Engineer: Which surface of the target, a bacterial TNase-like domain-containing protein, does this nanobody cover? Here are the starting sequences.

Target: MARKETVKKIVDGDTIETSVRKRPIRIEGIDTPEKGKPGYSEAKQALGKLLKGEKVTVTPVATDQYGRTVAKVKLGNALVNNLMKKHQKK

Starting nanobody: QVQLQESGGGLVQAGGSLRLSCAASGNISSLKTIGWYRQAPGKEREFVAGIVVDFLDYADSVKGRFTISRDNAKNTVYLQMNSLKPEDTAVYYCAARYPRIEPPYWGQGTQVTVSS

This is the structural model for those sequences.
Amino acid sequence: MARKETVKKIVDGDTIETSVRKRPIRIEGIDTPEKGKPGYSEAKQALGKLLKGEKVTVTPVATDQYGRTVAKVKLGNALVNNLMKKHQKK
Amino acid sequence: QVQLQESGGGLVQAGGSLRLSCAASGNISSLKTIGWYRQAPGKEREFVAGIVVDFLDYADSVKGRFTISRDNAKNTVYLQMNSLKPEDTAVYYCAARYPRIEPPYWGQGTQVTVSS
């Protein structure tokens, strides 16, 4: 049985904090605009609509240069990066 | 709590089409997810297609053949099934979830039978 984690904070359009981990999770396969760039607020809001307060399955795949867990994140059956693809940087 | 009623199932020849409907007793725009699962004899229930907030998701086995849509005014979700195959034979269930609430609510199901 995969253990689910509750999403506590939307850091930006590709980064979340959960109830189980002390450091943010970088969602694998998405790369949304940085703060101050066009599309930032839209991507963050979209991820919030999907995940804020929800229980998600987190599958770690790497650690990035800043110590964040890079992970596949699923909401039910849906892989979140597939749902967020229209908010990718161009 | 939402109540779900499926309709539109039936017998169809391979290559044919059917449109399933799922009528909801409440406002479907307030749901986190609503969509379709199916269960063939001797198999586990599997995801087919769903609407997650404003986002659409499809199982790989039905992409390009099935289309999910909704009509918020009628509180109804549709599954348009084209190019049907015998392996699509199953009981199709509508399922919905409220935000942050588990488990989902299920309809009673509608039978789809695809003959060769």

Analyst: It covers a patch where two helices meet neighboring strands and loops. The target's Leu50 and Leu83 offer hydrophobic surface, with charged and polar residues such as Lys4, Lys49, Glu54 and Asn77 around them. Nanobody positions are numbered sequentially along the chain. Every structure and outcome here is computed, and none has been checked by experiment.

Engineer: In the binder's CDR3, Arg97 forms a salt bridge with the target's Glu54. What does Arg97 to Tyr do?

Analyst: It is predicted to impair binding, and the mutant has no reliable pose. Tyrosine carries no positive charge, so the lost pairing with Glu54 is the likely cause.

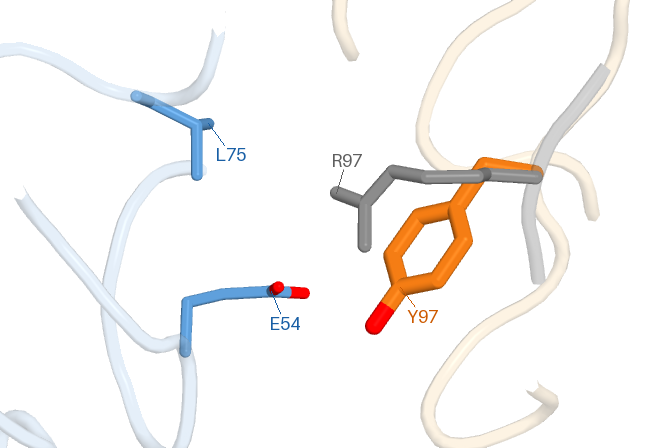
Arg97 to Tyr, overlaid on the earlier pose near Glu54 and Leu75, with the old side chain gray, the new one orange and target residues blue. Throughout, dashed lines are the polar contacts of just the one model drawn; some don't hold up in repeat predictions, and the text doesn't count them.

Engineer: The binder's Asp54, in CDR2, has no consistent contact with the target. What about Asp54 to Asn?

Analyst: That mutant is a poorer predicted binder, with no dependable placement. The contacts don't explain it, though the negative charge might help hold the loop or complement this lysine-rich target.

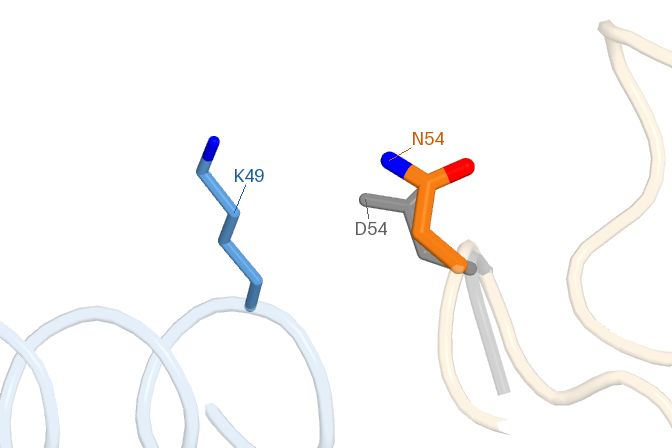
The binder's Asp54 to Asn, shown with the target's Lys49.

Engineer: Next door, Val53 rests against the target's Lys49. How does Val53 to Tyr fare?

Analyst: It comes out behind in the prediction, and its position on the target is uncertain. A large ring may not fit where the compact valine sits.

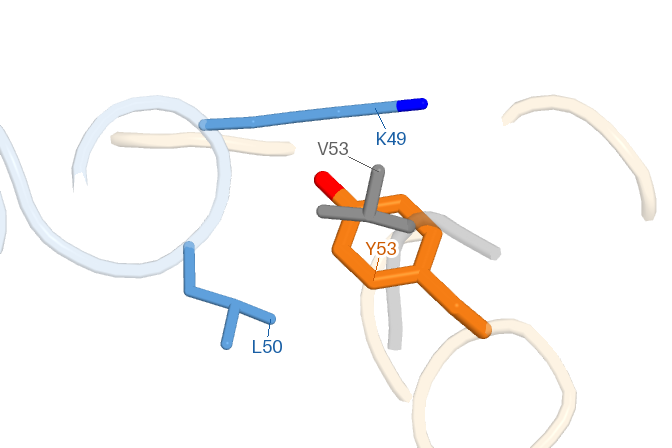
Val53 to Tyr beside the target's Lys49 and Leu50.

Engineer: Pro99 in CDR3 only grazes the target's Glu54. What happens with Pro99 to Arg?

Analyst: The mutant is predicted to bind worse, and no convincing pose emerges. A positive charge near Glu54 sounds attractive, but proline restricts the backbone, and that may matter more to the loop.

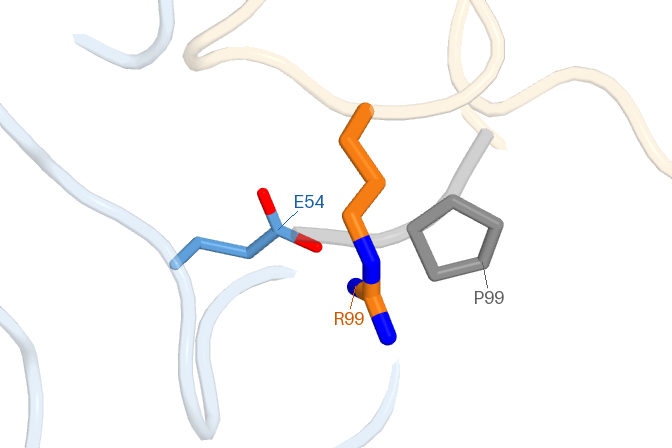
Pro99 to Arg near the target's Glu54.

Engineer: Phe55 in CDR2 lies against the target's Leu50 and Leu83. And Phe55 to Tyr?

Analyst: This is predicted to boost binding, and it becomes the running best. The ring keeps both leucines, reaches the target's Lys86 and hydrogen bonds to its His87, while the binder's Val53 gains contact with Leu50. The added hydroxyl probably finds a polar partner at the edge of the hydrophobic patch without costing any packing.

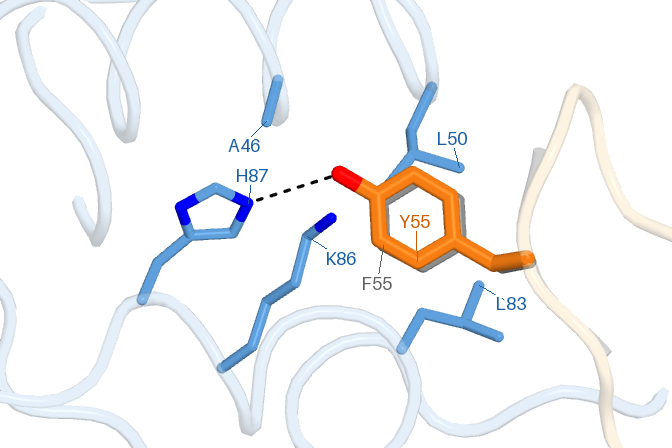
Phe55 to Tyr among the target's Ala46, Leu50, Leu83, Lys86 and His87.

Engineer: Lys32 in CDR1 hydrogen bonds to the target backbone at Lys49 and Leu50, and both touches Glu54 and forms a salt bridge with it. What comes of Lys32 to His?

Analyst: It comes out ahead in the prediction and is carried forward along with Tyr55. His32 keeps the Leu50 hydrogen bond and the packing on Glu54, and adds the target's Leu75. Its salt bridge and Lys49 bond go, as do the binder's Tyr37 hydrogen bond to Asn77 and Glu102 salt bridge to Lys4. A ring that both packs and donates a hydrogen bond apparently outweighs those losses.

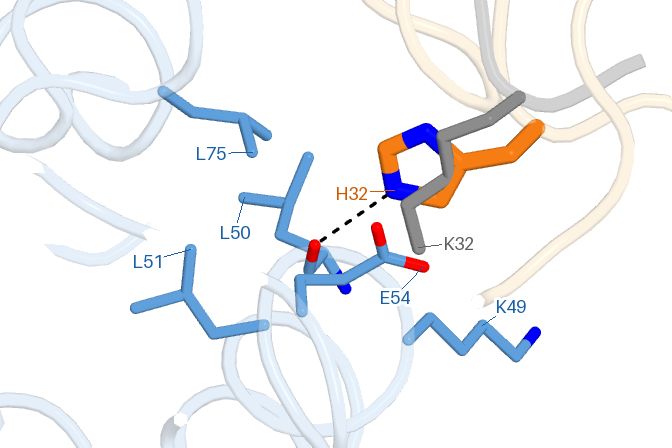
Lys32 to His with the target's Lys49, Leu50, Leu51, Glu54 and Leu75.

Engineer: So His32 now engages Leu50, Glu54 and Leu75. What about His32 to Gly?

Analyst: It is predicted to diminish binding sharply, leaving no trustworthy pose. Glycine has no side chain for packing or hydrogen bonding, so an anchor is presumably lost.

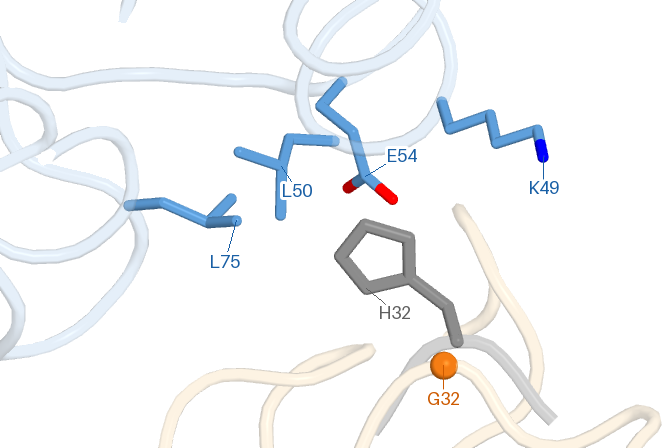
His32 to Gly near the target's Lys49, Leu50, Glu54 and Leu75.

Engineer: Asp57 in CDR2 sits against the target's Ala78. How does Asp57 to Ile compare?

Analyst: Predicted binding is about unchanged, so the running best keeps Asp57. Isoleucine touches the same alanine, which suggests that this contact doesn't need a charge.

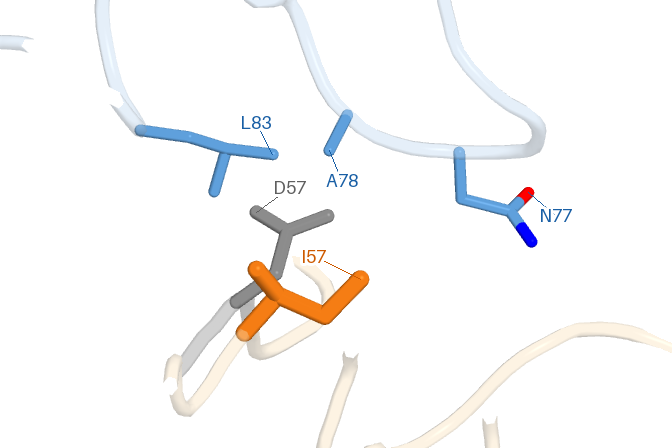
Asp57 to Ile beside the target's Asn77, Ala78 and Leu83.

Engineer: Back at His32, with its bond to Leu50 and packing on Glu54 and Leu75, what does His32 to Leu do?

Analyst: It makes a much poorer predicted binder that cannot be placed with confidence. Leucine offers bulk but no hydrogen bond donor in its side chain, so filling the space seems insufficient.

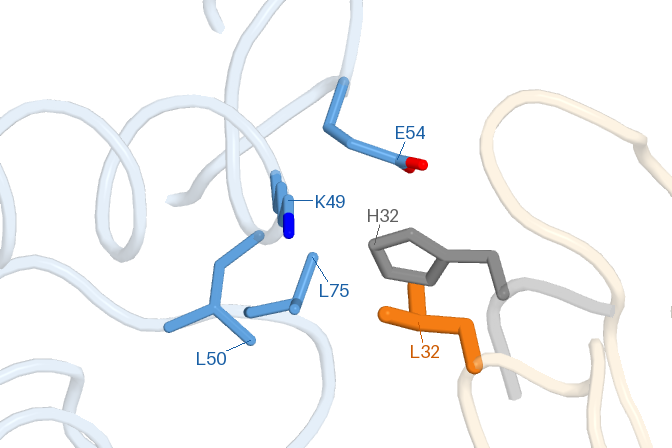
His32 to Leu with the target's Lys49, Leu50, Glu54 and Leu75.

Engineer: And Asp57 to Leu, at the position touching Ala78?

Analyst: That one is predicted to bind worse. Leu57 trades Ala78 for the target's Leu83. Since isoleucine stays on Ala78 and is tolerated, the trouble may be where the side chain lands more than its hydrophobicity.

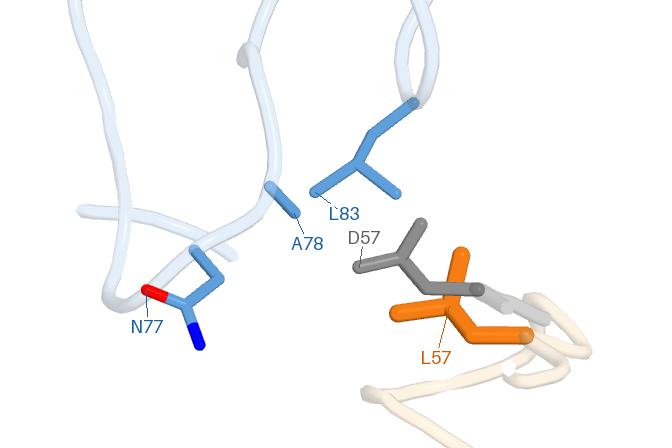
Asp57 to Leu near the target's Asn77, Ala78 and Leu83.

Engineer: Arg100 in CDR3 leans on the target's Gly53 and makes a backbone hydrogen bond with Glu54. What about Arg100 to Gly?

Analyst: The mutant falls behind in the prediction. The backbone bond survives but the Gly53 contact disappears, so the arginine side chain appears to contribute in its own right.

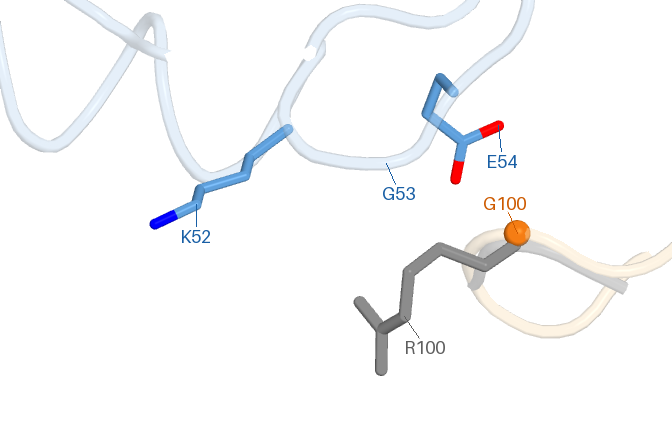
Arg100 to Gly alongside the target's Lys52, Gly53 and Glu54.

Engineer: Leu56 in CDR2 just brushes the target's Leu83. How does Leu56 to Asn do?

Analyst: It is predicted to impair binding. Asn56 makes no lasting target contact. Losing such a faint touch explains little, but leucine may also support the loop next to Tyr55.

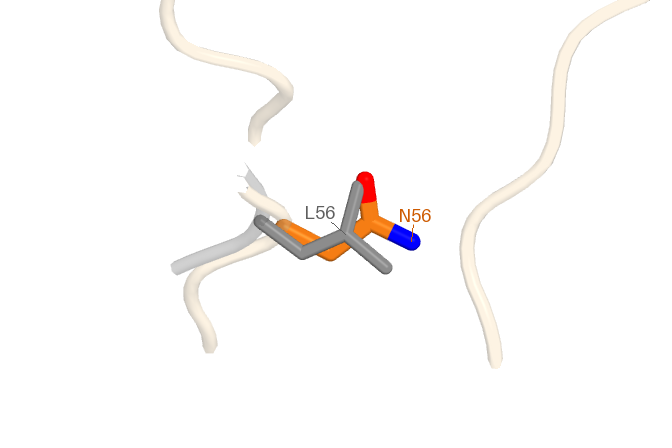
Leu56 to Asn, with no target residue near enough to draw.

Engineer: Returning to Pro99 and its light touch on Glu54, what does Pro99 to Asn give?

Analyst: A far poorer predicted binder, without a settled pose. Both a charged and a neutral replacement lose ground, which fits the idea that proline shapes CDR3 between Arg97 and Arg100.

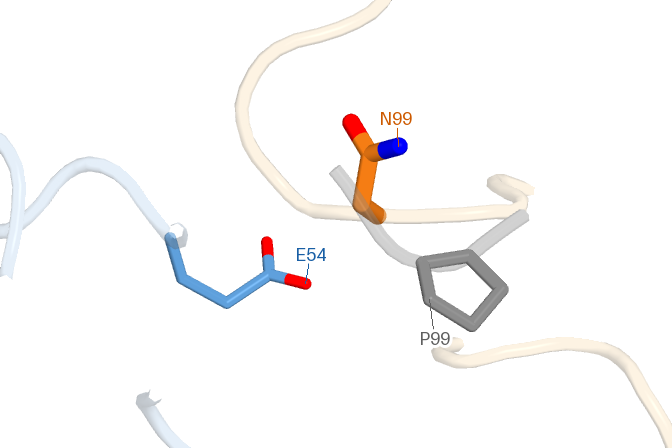
Pro99 to Asn, overlaid on the earlier pose near the target's Glu54.

Engineer: What if Asp57, against Ala78, takes a longer side chain, with Asp57 to Met?

Analyst: That is predicted to diminish binding, even though Met57 keeps Ala78 and adds Leu83. Both replacements that reach Leu83 fare worse, perhaps because they crowd a spot Tyr55 already covers. An extra contact is not automatically a gain.

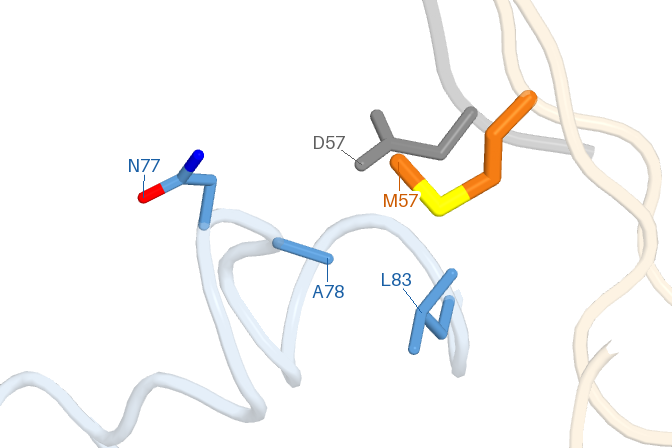
Asp57 to Met with the target's Asn77, Ala78 and Leu83.

Engineer: And Leu56 to Ser, where the leucine skims Leu83?

Analyst: It comes out behind the running best in the prediction. Like asparagine, serine has no regular contact with the target. The two results suggest that hydrophobic bulk helps here, possibly within the binder itself.

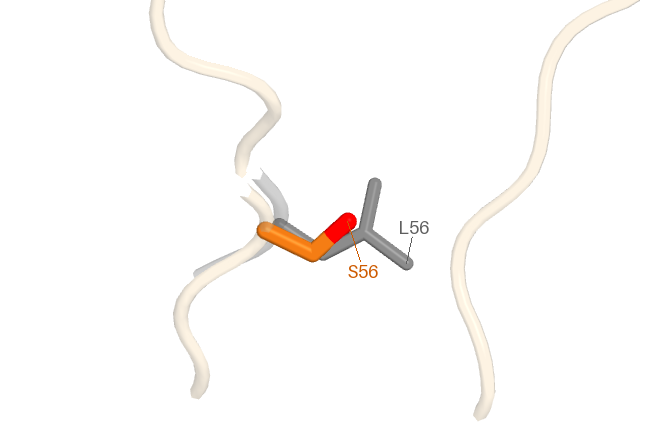
Leu56 to Ser, with no target residue within drawing range.

Engineer: In the running best, Val52 in CDR2 touches the target's Leu50. What happens with Val52 to Tyr?

Analyst: The mutant is a far better predicted binder and becomes the running best. Tyr52 leaves Leu50 and lies across the target's Leu75, Ala78 and Leu83, while Tyr55 now packs against His87 as well. The ring likely fills a hydrophobic stretch that valine is too short to span.

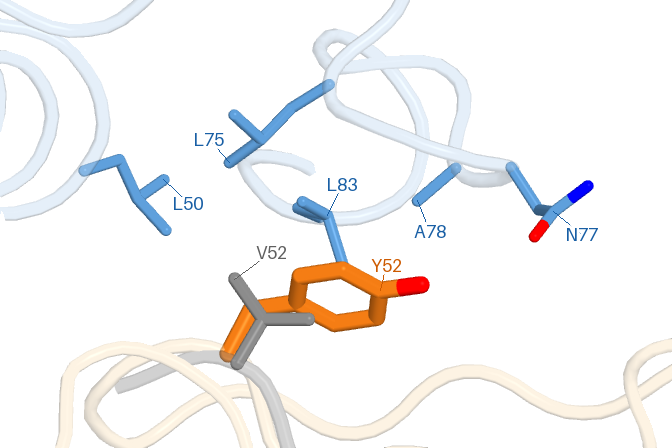
Val52 to Tyr among the target's Leu50, Leu75, Asn77, Ala78 and Leu83.

Engineer: With Tyr52 in place, His32 still bonds to Leu50 and contacts Glu54 and Leu75. What about His32 to Asn?

Analyst: It is predicted to bind much worse. Asn32 hydrogen bonds to Glu54 instead of the Leu50 backbone and loses the histidine's packing, and Tyr55 no longer packs against His87. Polarity alone seems as insufficient as bulk alone, whereas histidine supplies both.

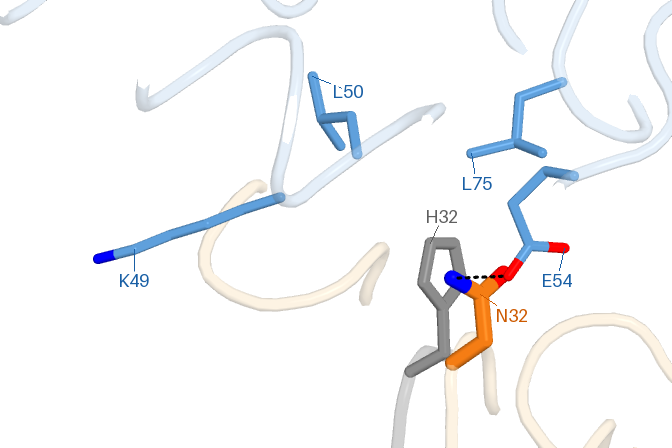
His32 to Asn near the target's Lys49, Leu50, Glu54 and Leu75.

Engineer: Arg100 still has its Gly53 contact and backbone bond with Glu54. How does Arg100 to Leu fare?

Analyst: It lands far behind in the prediction. Leu100 keeps both interactions and also packs against Glu54, but the binder shifts on the target. The contacts alone don't account for the drop. Leucine and glycine both lack arginine's length and charge, which may suit this exposed, acidic spot.

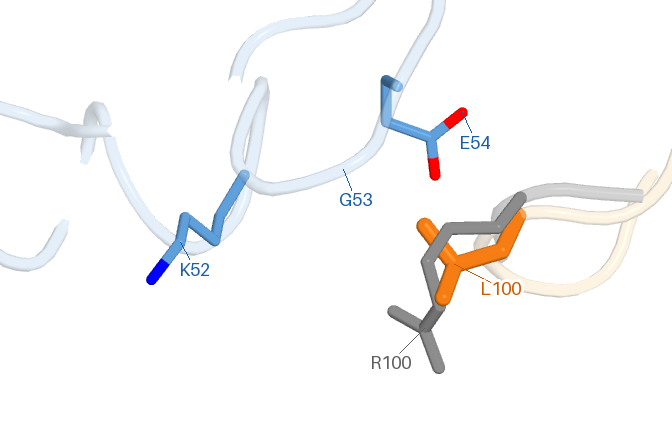
Arg100 to Leu beside the target's Lys52, Gly53 and Glu54.

Engineer: Which design is best overall?

Analyst: The one combining Phe55 to Tyr, Lys32 to His and Val52 to Tyr. It is predicted to bind far better than the starting nanobody, and its modelled interface is confident.

Final nanobody: QVQLQESGGGLVQAGGSLRLSCAASGNISSLHTIGWYRQAPGKEREFVAGIYVDYLDYADSVKGRFTISRDNAKNTVYLQMNSLKPEDTAVYYCAARYPRIEPPYWGQGTQVTVSS

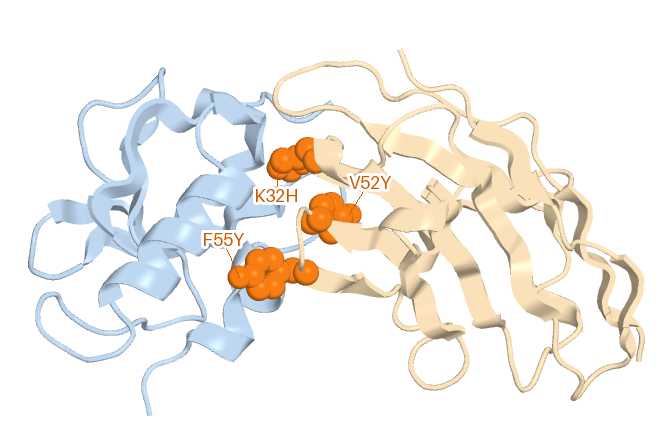
The final complex, with the target pale blue, the binder pale orange and the side chains that differ from the start as orange spheres.

Engineer: So what does this target want from a binder?

Analyst: The predictions favor aromatic rings over its hydrophobic patch, with hydrogen bonds at the edges. The binder's Tyr52 covers Leu75, Ala78 and Leu83, while Tyr55 covers Leu50 and Leu83 and bonds to His87. At binder position 32, they favor histidine, which bonds to the Leu50 backbone while packing against Glu54 and Leu75. Beside the target's Gly53 and Glu54, they favor keeping Arg97 for its salt bridge and Arg100 for its side chain.

Around that core, they favor a compact Val53 and retaining the binder's Asp54, Leu56 and Pro99, although those three barely meet the target, if at all. Position 57 tolerates aspartate or isoleucine against Ala78. The changes to avoid, on these predictions, are glycine, leucine or asparagine at 32, a bulky ring at 53, small polar residues at 56, side chains reaching Leu83 from 57, and giving up the CDR3 arginines or Pro99.